The target was a bacterial stage 0 sporulation protein A homolog, possibly a single domain of it, and the binder was an antibody Fv. The site was a mostly helical surface, bordered by a strand and loops, that mixed charged and hydrophobic side chains. All structures and effects on binding described here were computed, and none was tested experimentally.

Target sequence: MRILIAEDDFLSRKLIQKILLGYGKCDVVVDGVEAVESFILAHQEEEPYKLICLDIMMPRMDGTQALKKIREIEKQKGITEGERAKIIMTTALNDKETVMGSYNIGCDAYASKPLNIEKLHEVIGKLGFVKKE

Starting Fv: VH: EVTLKESGPALVKPTQTLTLTCTFSGFSLSDDGVAVGWIRQPPGKALEWLANIKNNDAIYYNPSLKNRLTISKDTSKNQVVLTMTNMDPVDTATYYCARARAGLIDVWGQGTMVTVSS VL: DIQMTQSPSSLSASVGDRVTITCLASEDISFVLAWYQQKPGKAPKLLIYAARYLKSGVPSRFSGSGSGTDYTLTISSLQPEDFATYYCQQYFSLLYTFGGGTKVEIK

The two are predicted to dock like this:
Amino acid sequence: MRILIAEDDFLSRKLIQKILLGYGKCDVVVDGVEAVESFILAHQEEEPYKLICLDIMMPRMDGTQALKKIREIEKQKGITEGERAKIIMTTALNDKETVMGSYNIGCDAYASKPLNIEKLHEVIGKLGFVKKE
Amino acid sequence: EVTLKESGPALVKPTQTLTLTCTFSGFSLSDDGVAVGWIRQPPGKALEWLANIKNNDAIYYNPSLKNRLTISKDTSKNQVVLTMTNMDPVDTATYYCARARAGLIDVWGQGTMVTVSS
Amino acid sequence: DIQMTQSPSSLSASVGDRVTITCLASEDISFVLAWYQQKPGKAPKLLIYAARYLKSGVPSRFSGSGSGTDYTLTISSLQPEDFATYYCQQYFSLLYTFGGGTKVEIK
């Protein structure tokens, strides 16, 4: 499956990529605008992302803005809830107001920072994805 | 610093084949999400996209010109080559190479003027 | 093909004027639109991407707006270096298309 990772912090980005490579091929971007651009491009290539890991705090377009735009585009394309990308938001624990707003927009899960391997695998597993051997 | 530079003939006769080379620096075509493409601009007229080649070898052509265009890359030389067959005076234009990331054209070469005449 | 209709084709303005250029797409392009500035004899230069985000180093007097099919480039206070031709370009489709351009001339 195809996976999108949007994270502007280099070390966090590498950790997330290392973990998610166990589930599929990863595209990596560093802000919310690139995340939306890559999402659109993947649909045009007829290989859309099934999983998106989206940091909230990013330059230019933050993760909640990117989430909103991605869900709007899916709706415009007639993509059903069962077909739409699963979106994990990553955030610091003290950002609870943004967490509530993001569920209202339509994220599927959250993972708090600092991230660790077990936490991220747990979140991904709850979304129904299985690690490849 | 990212730069791209076009090279090729300034003058081409009708029916001949044009070959343009884009040599770039400051990035690699092996970088994720990168594409290099060609755009032309006839004197005093609007820009027209010709072709893109991506790091994953995907190639896209302007459908109105696809039977005349071939794009290829040499990643080890940081070069992309465009070939356009059966040139006609209406193909007289400045030809630009450019980099795209995530679909966005973000850096342009300086352009090279190609005149097609007898 | 997604066709881009840009208006006006030319305008005359004075330094300090507010300038507005519009770009209409033939179908919804979901803000995936760039604006370029081109001075005579020079290559186009990216100003704005994704309809509203400034490329690094672009002055804040430039702004972009719009959604769906309707997009606008605004120069809030025109400067001498802003006299140029401006192009919109959609990159929503793999088949890139450009607007016809807007030439901004000194009055």

H: and L: mark the antibody's heavy and light chains, each numbered sequentially, and residues without a prefix belong to the target. The starting Fv, which served as the first lead, made most of its contacts through the light chain, with aromatic side chains against Val33, Val36, Glu37 and Ile40.

## Variant 1: CDR-L2

L:Tyr53Pro made the Fv less likely to bind, by the model. The tyrosine had rested against Val33 and Arg60, and with proline the antibody could not be placed reliably. Proline may have cost that packing or distorted the loop backbone.

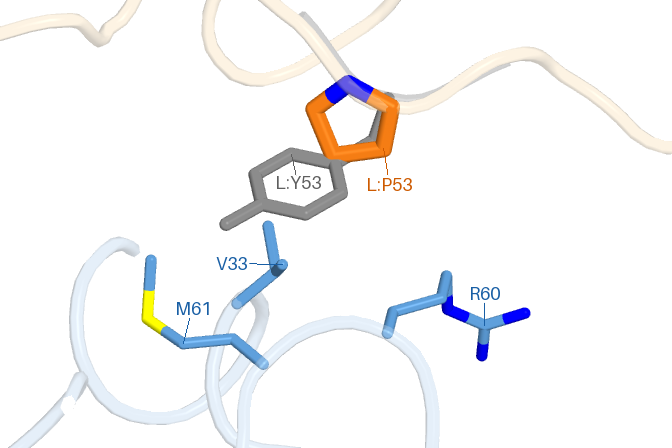
L:Tyr53Pro overlaid on the earlier pose, with the old side chain gray, the new one orange, and target residues Val33, Arg60 and Met61 blue. Each close-up shows one of several predicted models, with close polar atoms joined by dashes; a bond that most other predictions lack is treated as absent in the text.

## Variant 2: CDR-H1 and CDR-H3

With H:Gly33Ile + H:Ala102Pro, predicted binding became far more likely. The glycine had made no steady contact, whereas isoleucine reached Asp27. The alanine had only grazed Glu37, Ser38 and Leu41, while proline sat against Glu34, Glu37 and Ser38. Both plausibly filled space at the interface, though their contributions were not separated. L:Ser30 lost its packing on Ile73 and L:Phe92 its backbone hydrogen bond to Gln44, but this variant became the current lead.

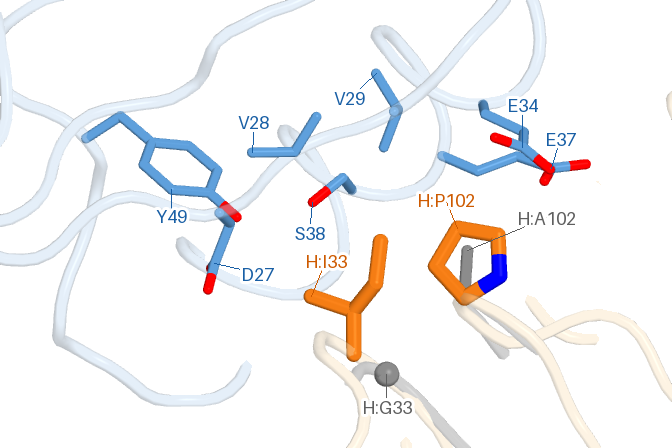
H:Gly33Ile + H:Ala102Pro with Asp27, Glu34, Glu37 and Ser38.

## Variant 3: CDR-H3

The model judged H:Arg101Gln far less likely to bind than the current lead. The arginine had formed a salt bridge with Glu34, and no dependable pose emerged without it. Glutamine can donate hydrogen bonds but is neutral, which suggested that the charge mattered.

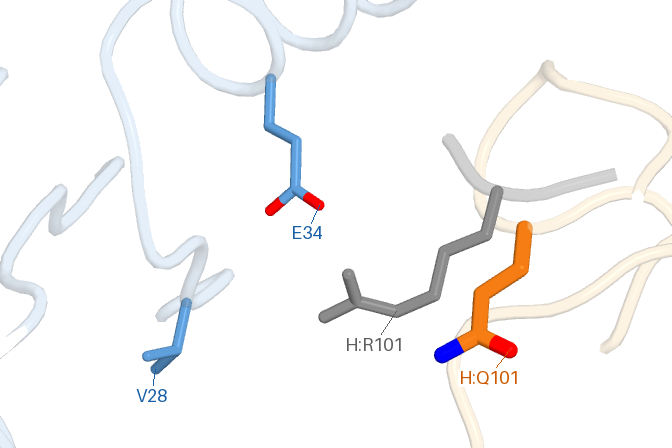
H:Arg101Gln with Val28 and Glu34.

## Variant 4: CDR-H3 and CDR-L2

H:Pro102Val + L:Ala50Asp sharply lowered the modeled chance of binding, and the pose became uncertain. Valine replaced the ring that had fitted against Glu34, Glu37 and Ser38. L:Ala50 had lightly touched Val33 and Glu37, so an aspartate there may have been repelled by the glutamate. Either substitution could have been responsible.

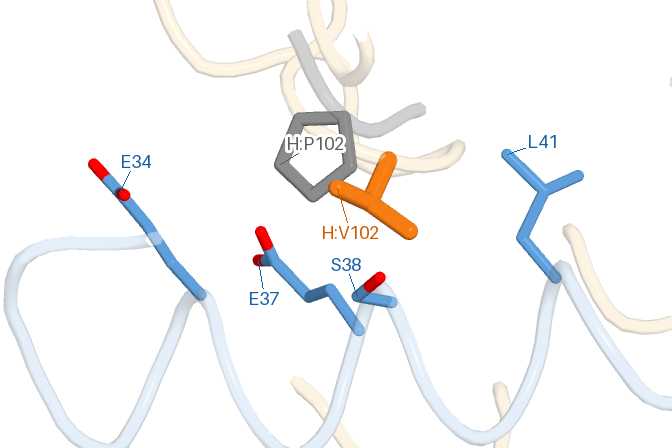
H:Pro102Val with Glu34, Glu37, Ser38 and Leu41.

## Variant 5: CDR-L2

L:Arg52Ser left the predicted likelihood of binding about the same. Neither side chain held a steady target contact, so this positive charge appeared dispensable. H:Asp32 picked up packing on Val28 without evident benefit, and the current lead was kept.

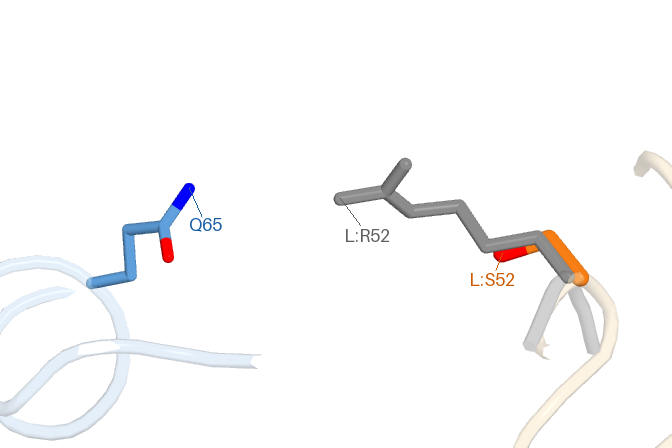
L:Arg52Ser with Gln65.

## Variant 6: CDR-L1 and CDR-L3

L:Asp28Ser + L:Phe31Tyr + L:Leu94His was computed to be much less likely to bind, with no convincing placement. L:Asp28 had only brushed Gln76, but L:Phe31 had packed against Val36 and Lys69, and L:Leu94 against Leu41 and Gln44. Adding polar groups to these largely hydrophobic contacts was a plausible cause, although no substitution was tested alone.

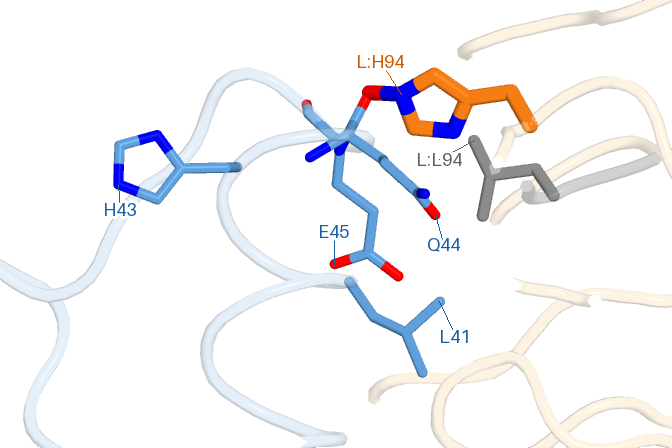
L:Leu94His with Leu41, His43, Gln44 and Glu45.

## Variant 7: CDR-H2

After H:Lys54Asn, binding was far less likely in the model. The lysine had paired with Glu45, and the variant had no well-defined pose. Asparagine, shorter and uncharged, could not supply that salt bridge, which probably explained the loss.

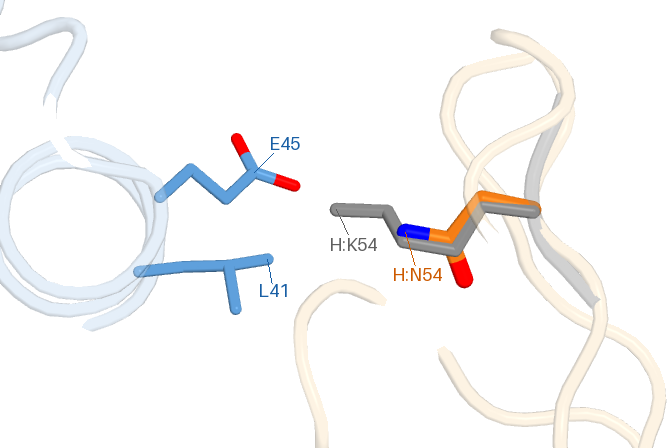
H:Lys54Asn overlaid on the earlier pose, with Leu41 and Glu45.

## Variant 8: CDR-L1 and CDR-L3

L:Phe31Trp + L:Phe92Lys + L:Leu94Asn brought a large drop in the predicted likelihood of binding. The original residues had covered Val36 and Lys69, Ile40, and Leu41 and Gln44, respectively, and the new contacts could not be established. Tryptophan may have been too bulky, while lysine and asparagine probably made poor partners for Ile40 and Leu41.

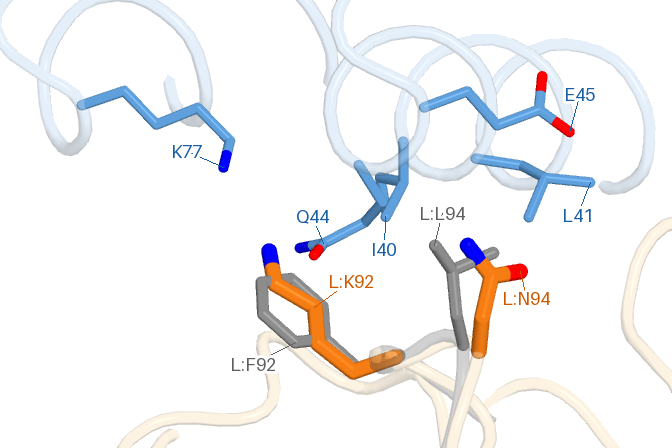
L:Phe92Lys + L:Leu94Asn overlaid on the earlier pose, with Ile40, Leu41, Gln44 and Lys77.

## Variant 9: The heavy-chain loops

H:Ile33Arg + H:Lys54Arg + H:Pro102Ala was less likely to bind, according to the model. H:Arg33 gave up the packing on Asp27 and only skimmed Val28 and Val29, while H:Ala102 barely reached the helix. H:Arg54 kept the Glu45 salt bridge but came near the target's Arg2, a like charge. Elsewhere, L:Ser30 gained contacts with Ile73 and Gln76, and L:Tyr49 stopped packing on Arg60. Looser packing and repulsion may both have contributed.

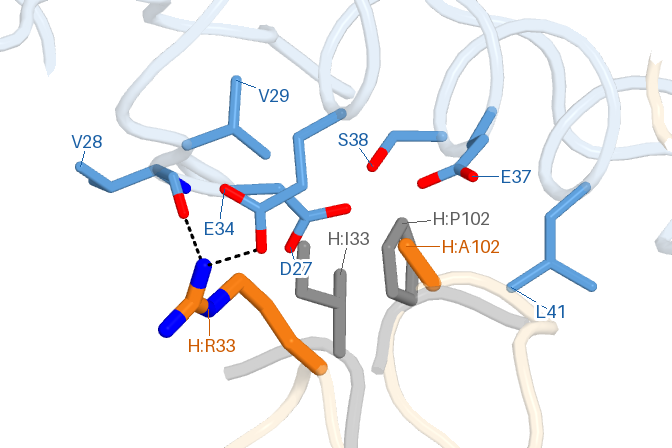
H:Ile33Arg + H:Pro102Ala with Asp27, Val28, Val29, Glu34, Glu37 and Ser38.

## Variant 10: CDR-H1 and CDR-H3

The model gave H:Ile33Glu + H:Arg101Leu a far lower chance of binding and found no trustworthy pose. Glutamate put a negative charge where isoleucine had touched Asp27, and leucine removed the salt bridge to Glu34. Both presumably suited this acidic surface poorly.

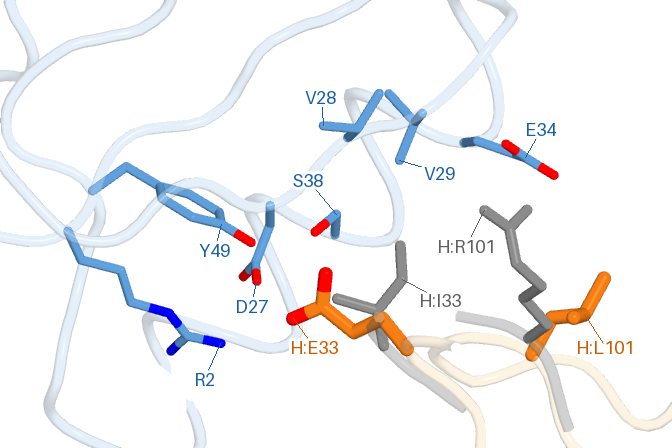
H:Ile33Glu + H:Arg101Leu overlaid on the earlier pose, with Asp27, Val28 and Glu34.

## Variant 11: Light framework and CDR-L3

With L:Tyr49Trp + L:Phe92Asp, modeled binding became much less likely, and the placement was unresolved. L:Tyr49 had packed against Val33 and Arg60 and hydrogen-bonded to the latter, an arrangement a larger ring might not preserve. Aspartate, meanwhile, replaced the hydrophobic partner of Ile40 with a charge that would be costly to bury.

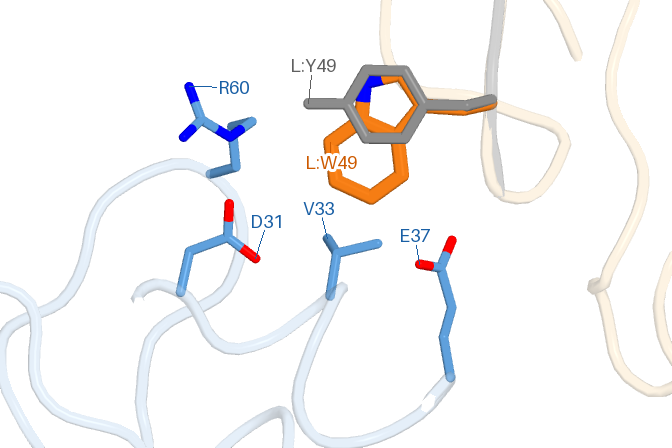
L:Tyr49Trp overlaid on the earlier pose, with Asp31, Val33, Glu37 and Arg60.

## Variant 12: CDR-H1 and CDR-L2

H:Ile33Glu + L:Tyr53Gln was predicted to be far less likely to bind. No reliable complex emerged, but the old contacts suggested two causes: an acid facing Asp27, and the loss of the ring against Val33 and Arg60.

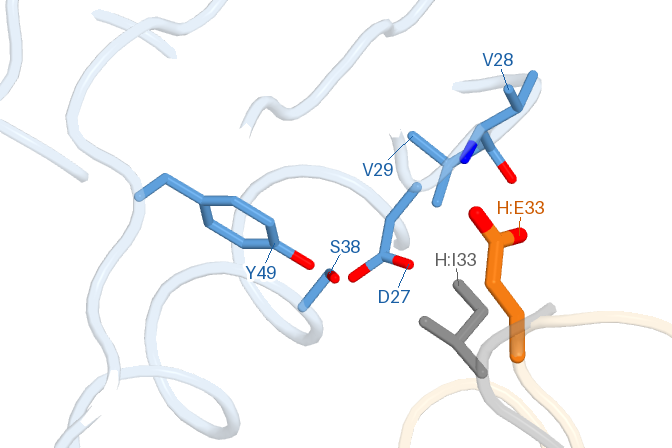
H:Ile33Glu overlaid on the earlier pose, with Asp27, Val28 and Val29.

## Variant 13: Heavy-chain loops and light framework

H:Asp32Glu + H:Leu104Arg + L:Tyr49Leu made the Fv more likely to bind, by the model. H:Leu104 had scarcely touched Glu37, whereas arginine formed salt bridges with Glu34 and Glu37, despite lying near Arg60. H:Asp32 had sat close to the like charge of Asp27, and its replacement made no steady contact. L:Leu49 still packed on Arg60 but lost the hydrogen bond and the Val33 contact. Better charge pairing seemed to outweigh those losses, and all three substitutions passed into the current lead.

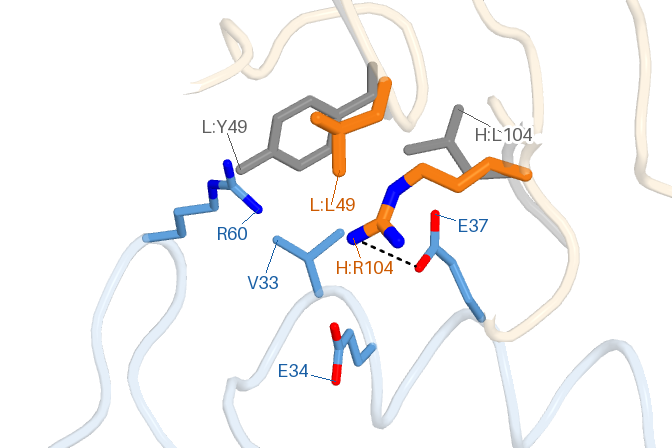
H:Leu104Arg + L:Tyr49Leu with Val33, Glu34, Glu37 and Arg60.

## Variant 14: CDR-H3

The reversion H:Arg104Leu left the Fv far less likely to bind than the current lead in the model. Leucine made no steady contact, the salt bridges disappeared, and H:Pro102 lost its packing on Glu37. A contact gained between L:Leu94 and Leu41 did not compensate. This single substitution isolated H:Arg104 as a major contributor in this background.

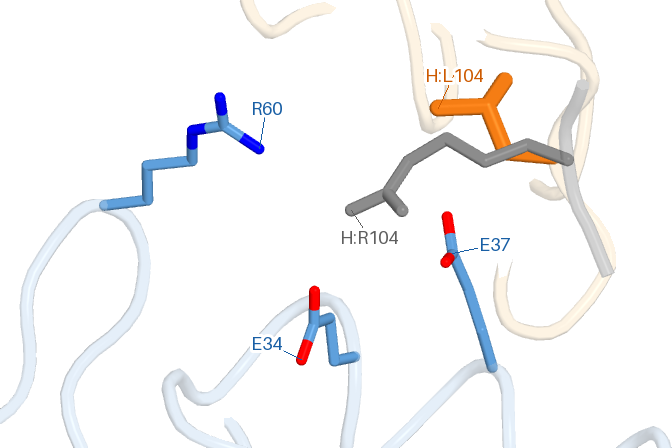
H:Arg104Leu with Glu34, Glu37 and Arg60.

## Variant 15: CDR-H1 and CDR-H3

For H:Ile33Glu + H:Arg104Leu, the computed chance of binding fell steeply and the pose was indeterminate. Removing the bridges to Glu34 and Glu37 had already been very costly alone, so any added penalty from glutamate beside Asp27 could not be distinguished.

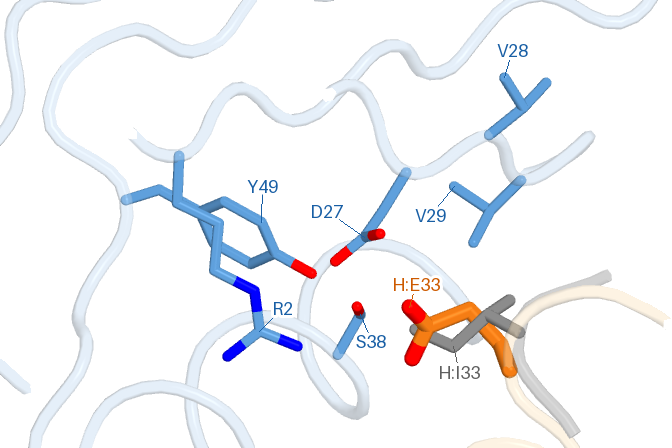
H:Ile33Glu with Arg2, Asp27, Val28 and Val29.

## Variant 16: Light framework

The reversion L:Leu49Tyr raised the predicted likelihood of binding. Leucine had leaned on Arg60, whereas tyrosine packed against Val33, without recovering its earlier hydrogen bond. H:Arg104 kept its bridge to Glu37, lost the one to Glu34 and was no longer close to Arg60, while H:Lys54 added packing on Glu45. Covering Val33 and easing repulsion may both have helped. This variant became the current lead.

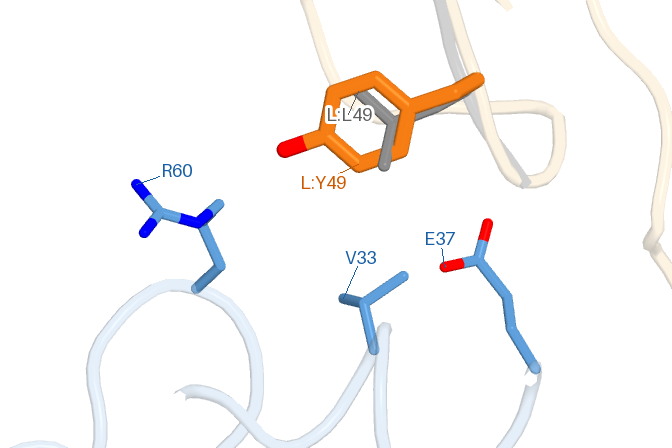
L:Leu49Tyr with Val33, Glu37 and Arg60.

## Variant 17: CDR-H1 and CDR-H3

H:Ile33Gly + H:Pro102Ala + H:Arg104Leu was far less likely to bind in the model, which could not settle on a pose. These reversions removed the side chains that had packed on Asp27, fitted against the helix and paired with Glu37. The result agreed with variants 2 and 14, and the current lead stood.

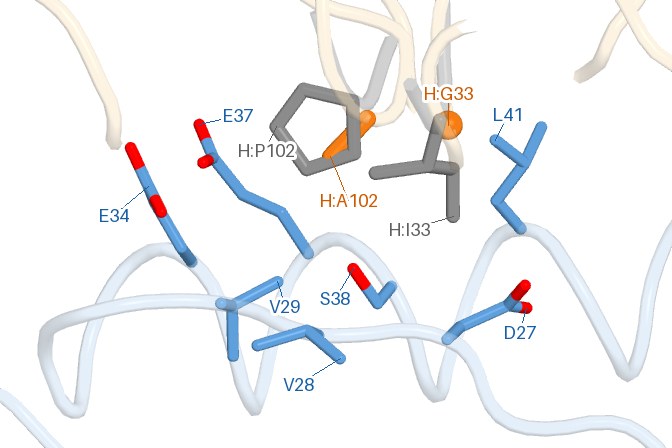
H:Ile33Gly + H:Pro102Ala overlaid on the earlier pose, with Asp27, Glu34, Glu37 and Ser38.

## The resulting design

Variant 16 was the best overall, with a confidently modeled interface and a far higher predicted likelihood of binding than the start. It carried H:Asp32Glu + H:Gly33Ile + H:Ala102Pro + H:Leu104Arg and the original light chain.

Final Fv: VH: EVTLKESGPALVKPTQTLTLTCTFSGFSLSDEIVAVGWIRQPPGKALEWLANIKNNDAIYYNPSLKNRLTISKDTSKNQVVLTMTNMDPVDTATYYCARARPGRIDVWGQGTMVTVSS VL: DIQMTQSPSSLSASVGDRVTITCLASEDISFVLAWYQQKPGKAPKLLIYAARYLKSGVPSRFSGSGSGTDYTLTISSLQPEDFATYYCQQYFSLLYTFGGGTKVEIK

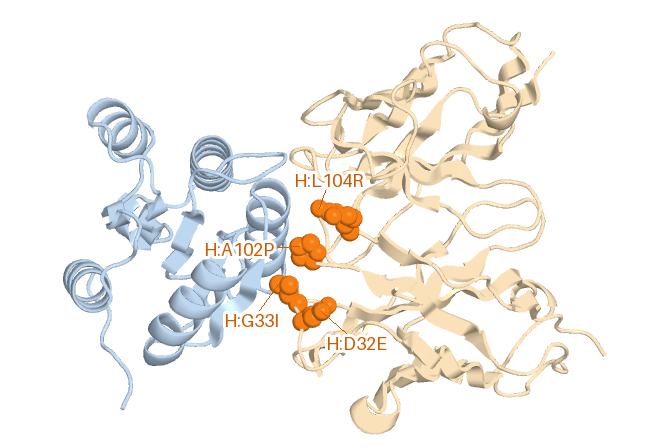
The final complex, with the target pale blue, the binder pale orange and the side chains that differ from the start as orange spheres.

## What the target asked of a binder

The predictions favored long, positively charged side chains facing the target's glutamates, notably H:Lys54 at Glu45 and H:Arg104 at Glu37. H:Arg101 also mattered when tested, although its bridge to Glu34 was not among the final model's main contacts. Placement seemed more important than net charge, since L:Arg52 could be replaced with little effect. Close packing from H:Ile33 on Asp27 and H:Pro102 on Glu34, Glu37 and Ser38 was favored as a pair, while the contribution of H:Glu32 was never isolated.

On the light chain, the predictions favored aromatic and hydrophobic cover: L:Tyr49 on Val33, L:Tyr53 on Val33 and Arg60, L:Phe31 on Val36, Met61 and Lys69, L:Phe92 on Ile40, and L:Leu94 on Gln44 and Glu45. L:Tyr91 hydrogen-bonded to Glu37 but was never varied.

The clearest things to avoid were neutralizing the salt-bridging residues and putting proline in place of L:Tyr53. Combined substitutions also argued, less directly, against acids facing Asp27 or Glu37, and against polar or bulkier replacements in the light chain's hydrophobic contacts.